Mutating a nanobody against a Veillonella DUF370 protein

The target is a DUF370 domain-containing protein from Veillonella.

Target sequence: MYLDVGFGYKLAVNEIYALLPINILSVKNLALEKRKQGKMIRATKGRKGRSLLLLKNGMVCVSAYTTDEIVNNIHELNIVNRNGGKLDDE

Starting nanobody, numbered sequentially like the target: DVQLVESGGGLVQAGGSLGLSCAASGTSIRSGRMGWYRQAPGKQREMVATSIPEDILEYADSAKGRFTISRDNAKNTVYLQMNSLKPEDTAVYYCNYEVYRSRTSKESYWGQGTQVTVSS

Modelled complex:
């Protein structure tokens, strides 16, 4: 099951540990540190990063989606998975 | 039919720890977003921490590094471990459960709340 994190980037949902808003100074510092270590996936295509996804392997992904948008996309995947790939309201 | 019951609130000194629990009945929590919000007097209710399907965690900035959310699906219960408590953490803590039955059918449930008071 794969989550859309913007601009054609997708993450396996089971590899995501946590979701953080990037407007927090401590999260921005984490992103900078991971970038220096070569442990950052930048899924922004030059746009402003709005969320950081912390991966179980210690890497991070920066997305242009807000945390609310990521949560909504996870809910959509959960509905689709429960319904065998179909949404009820269609 | 669906009921959420919080417990574990109380009075604790600054720097201390407190564990909250929220037991659900009338629904399984496995498929939904479950977690904790808080409201201090005169403030808006704010998210503290949630557990999203596939065990993805969300933390507010105020909780990051100090609080840990976990769930036990067998007991139909979610927990919030709060460490290094500050007077600013004083609030009523509410359990919330949200589940989508379809794209257009979302159910949302709240507990009654449990008071957490942190004295200096």

All structures and binding effects here are computed, not measured, and may be mistaken.

Mutant 1. Judged against the starting nanobody, our template, R33T in CDR1 with Y100Q in CDR3 confers essentially no change in predicted binding. A positive charge and an aromatic ring give way to smaller, neutral polar groups. Neither version can be placed reliably on the target, so there are no contacts to compare, and the template stays.

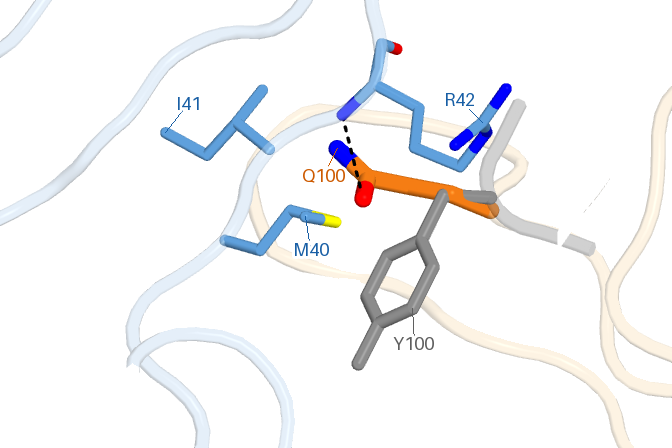
Binder mutation Y100Q with target M40, I41 and R42, the old binder laid onto the new pose (old side chain gray, new one orange, target residues blue). Each close-up shows one of several predicted models, with close polar atoms joined by dashes; the text counts only contacts that most of the models share.

Mutant 2. Adding E58A in CDR2 and S102A in CDR3 should make binding weaker. The alanines remove a carboxylate and a hydroxyl, both able to form hydrogen bonds, but the models are too uncertain to identify any lost partner. Neither mutation is kept.

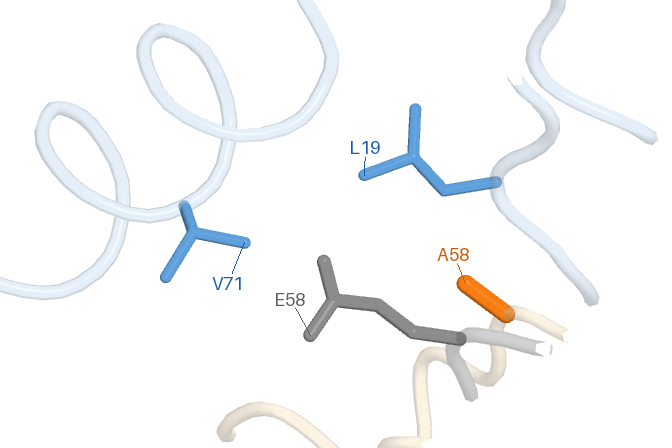
Binder mutation E58A with target L19 and V71.

Mutant 3. Applied to the template, P53F in CDR2 with S102V in CDR3 is predicted to be detrimental to binding. Both add hydrophobic bulk, and replacing proline also frees the backbone. Without a dependable pose, the loss cannot be assigned to either, and both are dropped.

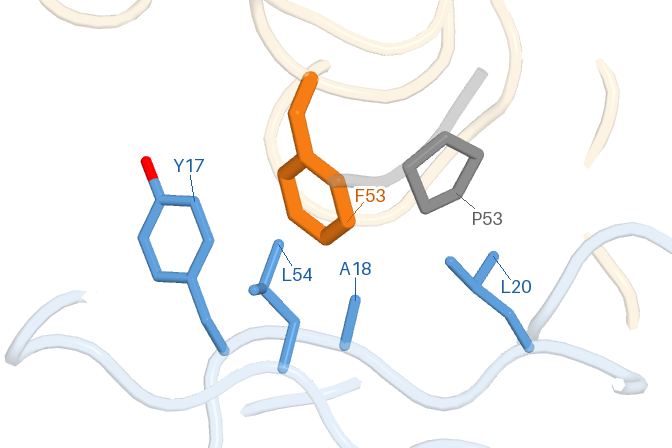
Binder mutation P53F with target Y17, A18, L20 and L54, the old binder overlaid on the new pose.

Mutant 4. Compared with the template, R103F in CDR3 confers diminished binding in the prediction. A flexible, positive side chain becomes a rigid, nonpolar ring. This position may prefer charge or polarity, though neither model offers trustworthy contacts to confirm it. R103 stays.

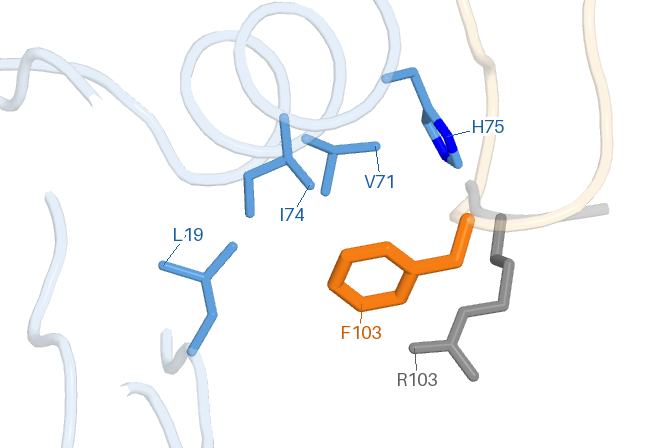
Binder mutation R103F with target L19, V71, I74 and H75, the old binder overlaid on the new pose.

Mutant 5. Adding S31T to CDR1 should make binding little different. Threonine keeps the hydroxyl and adds a methyl group, a small change that leaves the binder's placement unresolved. The template keeps serine.

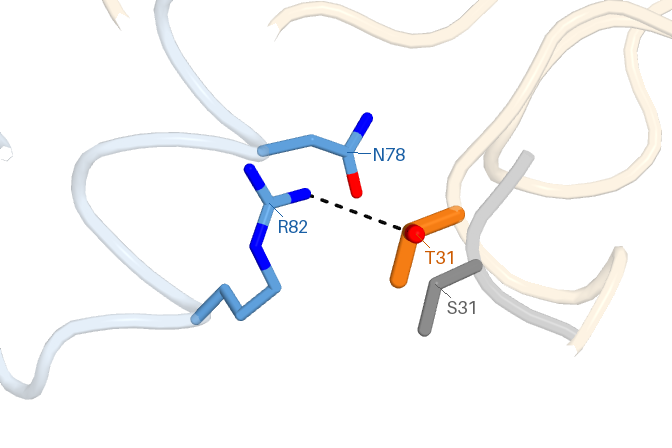
Binder mutation S31T with target N78 and R82.

Mutant 6. Applied to CDR3, T104S is predicted to be neutral for binding. Here a methyl group is removed while the hydroxyl remains. The methyl seems to matter little in this still uncertain complex, and the mutation is not adopted.

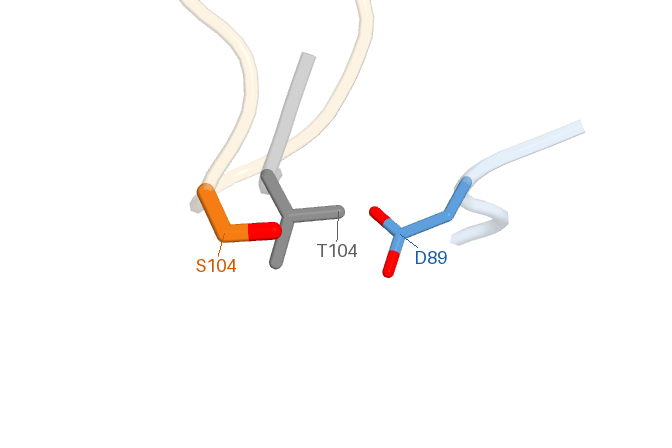
Binder mutation T104S with target D89.

Mutant 7. Judged against the template, P53V in CDR2 with T104S in CDR3 confers weaker predicted binding. Since T104S alone is about neutral, P53V is the likelier cause, perhaps because proline helps shape the loop. No reliable contacts test that idea, and the pair is discarded.

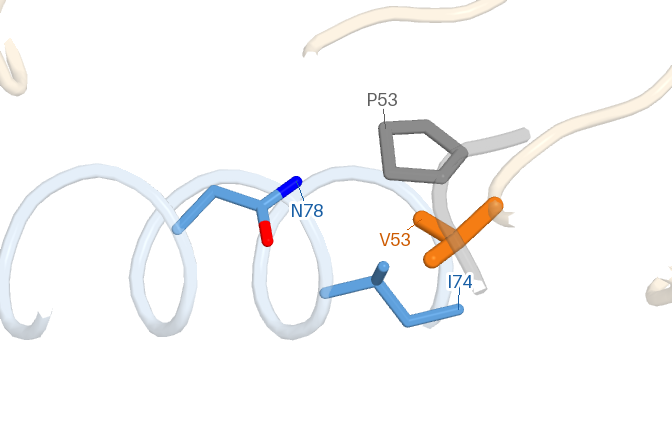
Binder mutation P53V with target I74 and N78.

Mutant 8. Introducing L57V in CDR2 and Y100V in CDR3 should loosen binding. Both side chains become shorter and branch next to the backbone. Lost reach could matter, but the binding geometry remains unknown, and the template is unchanged.

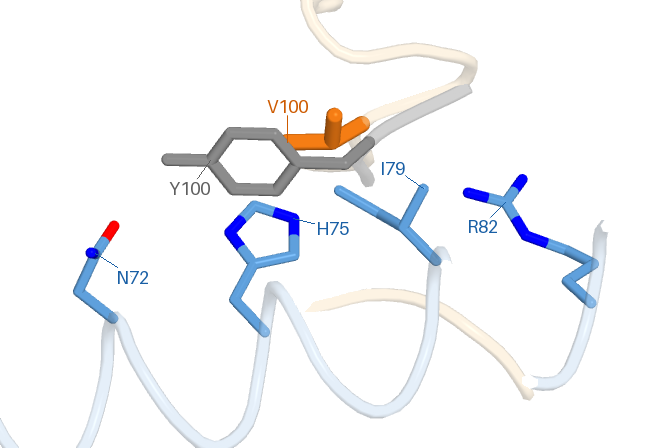
Binder mutation Y100V with target N72, H75, I79 and R82.

Mutant 9. Applied together, I56L in CDR2 and Y100H in CDR3 are predicted to harm binding. One moves a hydrophobic branch point, and the other substitutes a smaller, more polar ring. No settled pose explains the result, and neither is carried forward.

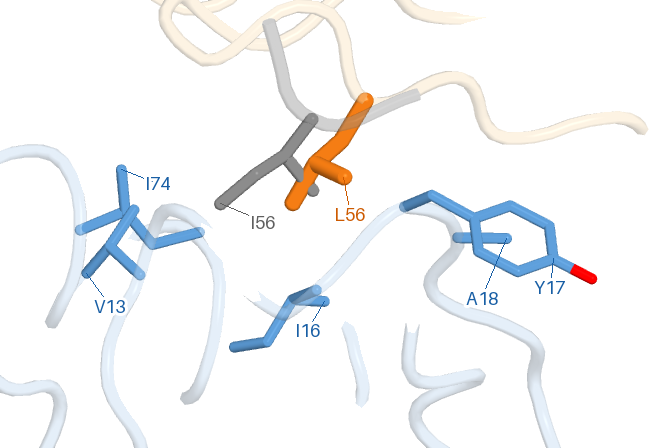
Binder mutation I56L with target V13, I16, Y17, A18 and I74.

Mutant 10. Relative to the template, R33F in CDR1 with E54V in CDR2 confers reduced binding in the model. Two charged residues become hydrophobic, yet the binder still finds no definite position. Extra nonpolar surface is apparently not enough by itself, and the pair is set aside.

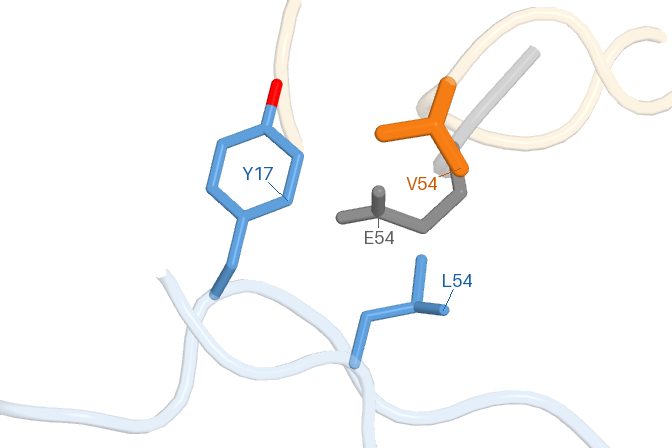
Binder mutation E54V with target Y17 and L54, the old binder overlaid on the new pose.

Mutant 11. Adding E58Y in CDR2 and Y100H in CDR3 should make binding weaker. Y100H also appears in mutant 9, which makes it a suspect, but it has a companion each time and the contacts cannot be read with confidence. The template stays.

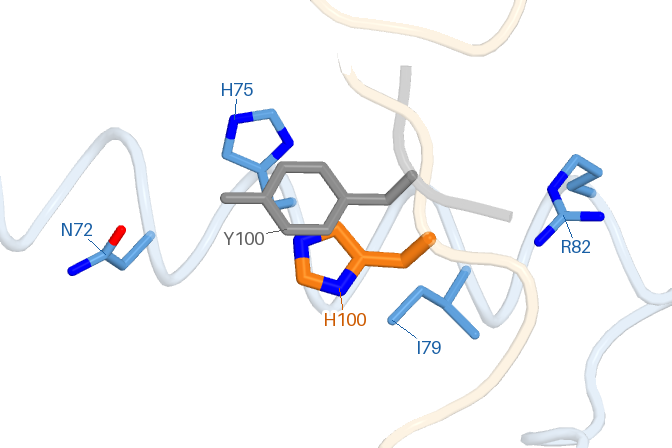
Binder mutation Y100H with target N72, H75, I79 and R82.

Mutant 12. Judged against the template, I52L in CDR2 confers greatly improved predicted binding. With isoleucine the binder has no dependable placement, whereas L52 nestles against V71 and I74 on a target helix. The two residues are isomers, so the likely explanation is shape: leucine branches one carbon farther from the backbone, which may suit this hydrophobic patch or let the loop settle. This mutant becomes the template.

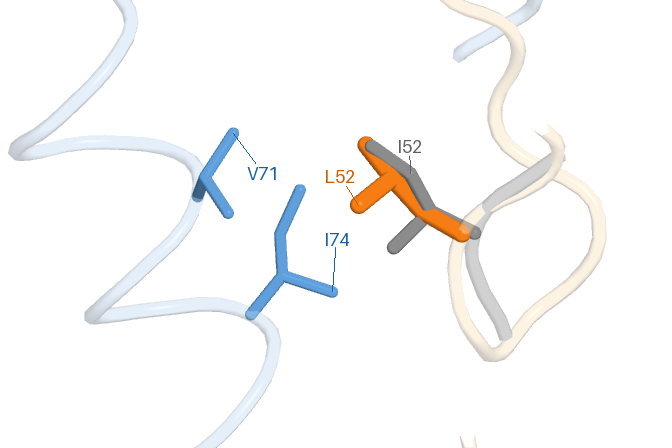
Binder mutation I52L with target V71 and I74.

Mutant 13. Adding S28D in CDR1 and E54Y in CDR2 should make binding tighter. Binder E54 lies against target M1 and V13. Y54 keeps V13, reaches I74, L77 and N78, and hydrogen bonds to the backbone of the last two. Elsewhere, binder S31 trades its contact with target R82 for a backbone hydrogen bond to N78. A ring with a polar tip plausibly suits this largely nonpolar site better than a carboxylate. Position 28 makes no lasting contact before or after, though its contribution cannot be separated out. Both mutations join the template.

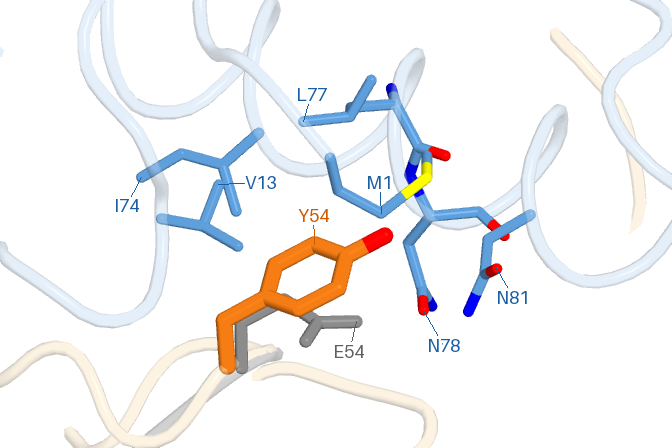
Binder mutation E54Y with target M1, V13, I74, L77, N78 and N81.

Mutant 14. Applied to this template, E58V in CDR2 with R101Y in CDR3 is predicted to benefit binding. Binder E58 only grazes target L19 and V71, while V58 rests against L19. Binder R101 brushes target R82, while Y101 makes a backbone hydrogen bond to N83, and binder R103 gains a salt bridge with target E76. Removing one charge from beside a hydrophobic patch and another from beside a like charge could each help. Both mutations are carried forward.

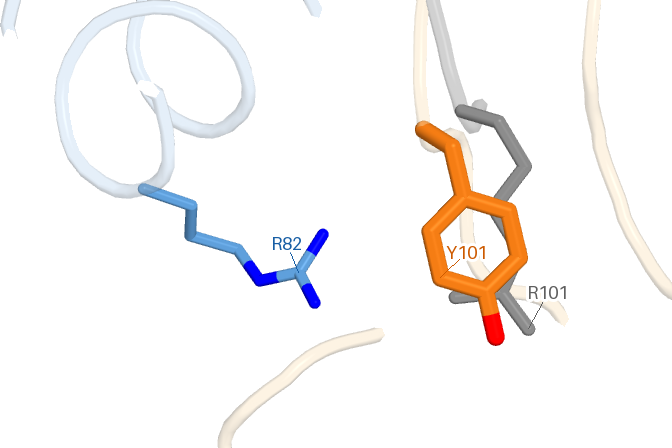
Binder mutation R101Y with target R82.

Mutant 15. Compared with the template, V99I with E107D, both in CDR3, confers no appreciable change in modelled binding. The longer I99 leans on target R82, which V99 hardly reaches, and position 107 has no stable partner either way. Meanwhile, binder Y101 loses its hydrogen bond to target N83, and binder S102 and R103 lose contact with target D88 and L87, respectively. The gain and losses may cancel, and the template stays.

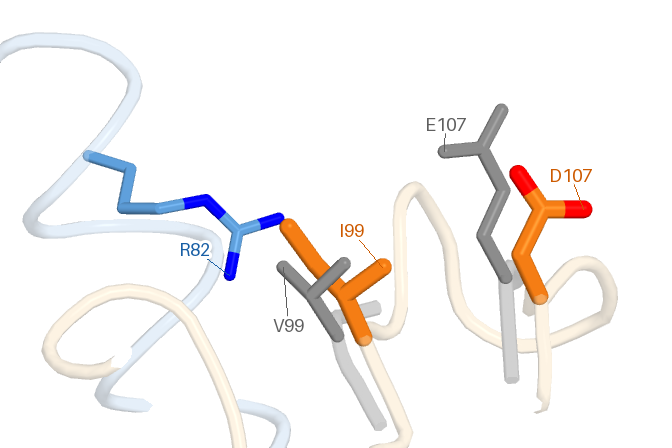
Binder mutations V99I and E107D with target R82.

Mutant 16. Adding P53T in CDR2 and V99I in CDR3 should leave binding about the same. Binder P53 touches target I74 and N78, but T53 retains only N78, while I99 again meets target R82. These changes may offset each other, or both may be unimportant. Neither is kept.

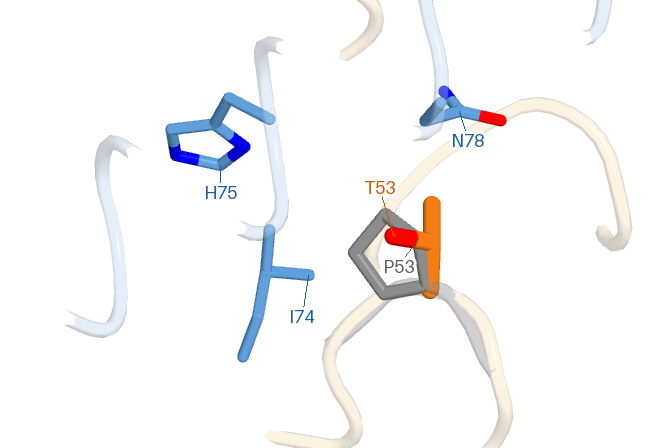
Binder mutation P53T with target I74, H75 and N78.

Mutant 17. Applied to the template, Y54L in CDR2 with Y101V in CDR3 is predicted to be strongly detrimental to binding. L54 keeps target V13, L77 and N78 but exchanges I74 for M1, and V101 loses the hydrogen bond to target N83. The effects spread: binder L52 loses target I74, V58 loses L19, and S31 loses its bond to N78. Binder R30 bonds to N78 instead, and binder D28 forms a salt bridge with target R82, but R30 also brings its positive charge close to R82. One or both tyrosines probably help seat the whole interface, and both stay.

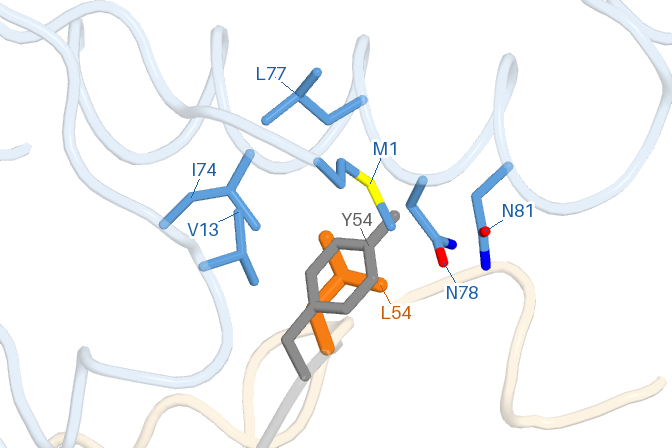
Binder mutation Y54L with target M1, V13, I74, L77, N78 and N81.

The best design is mutant 14, which carries S28D, I52L, E54Y, E58V and R101Y. It has a confidently modelled interface and is predicted to bind far better than the starting nanobody.

Final sequence: DVQLVESGGGLVQAGGSLGLSCAASGTDIRSGRMGWYRQAPGKQREMVATSLPYDILVYADSAKGRFTISRDNAKNTVYLQMNSLKPEDTAVYYCNYEVYYSRTSKESYWGQGTQVTVSS

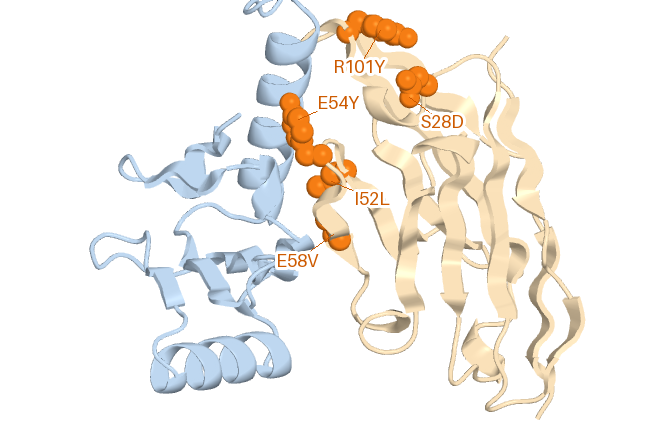
The whole final complex, with the target pale blue, the binder pale orange and the side chains that differ from the start as orange spheres.

For this target, the predictions favor a closely fitted, hydrophobic CDR2. Leucine at binder position 52, against target V71 and I74, is the one improvement traced to a single mutation. Binder P53, Y54 and I56 also gather around target I74. Binder L57 pairs its backbone with the target strand at Y17 and L19, and V58 covers L19. Tyrosine at 54 and valine at 58 appear preferable to glutamate, although each arrives with a second mutation.

In CDR3, the predictions favor aromatic and polar groups facing the target's C-terminal helix and tail. Binder Y100 lies against target H75 and I79, Y101 makes a backbone hydrogen bond to target N83, and the positive R103 pairs with target E76. Outside these loops, binder S31 and R33 meet target N78 and H75, while framework D61 touches target I24 and K64 reaches target L20 and S26.

The predictions argue against phenylalanine at binder position 103 and, most strongly, against replacing both Y54 and Y101 with smaller aliphatic residues. Paired mutants also suggest caution with valine or phenylalanine at 53 and valine or histidine at 100, though these results, like that at 103, come from uncertain poses. Hydrophobic side chains appear to help where their shape fits, and an extra contact alone does not ensure better predicted binding.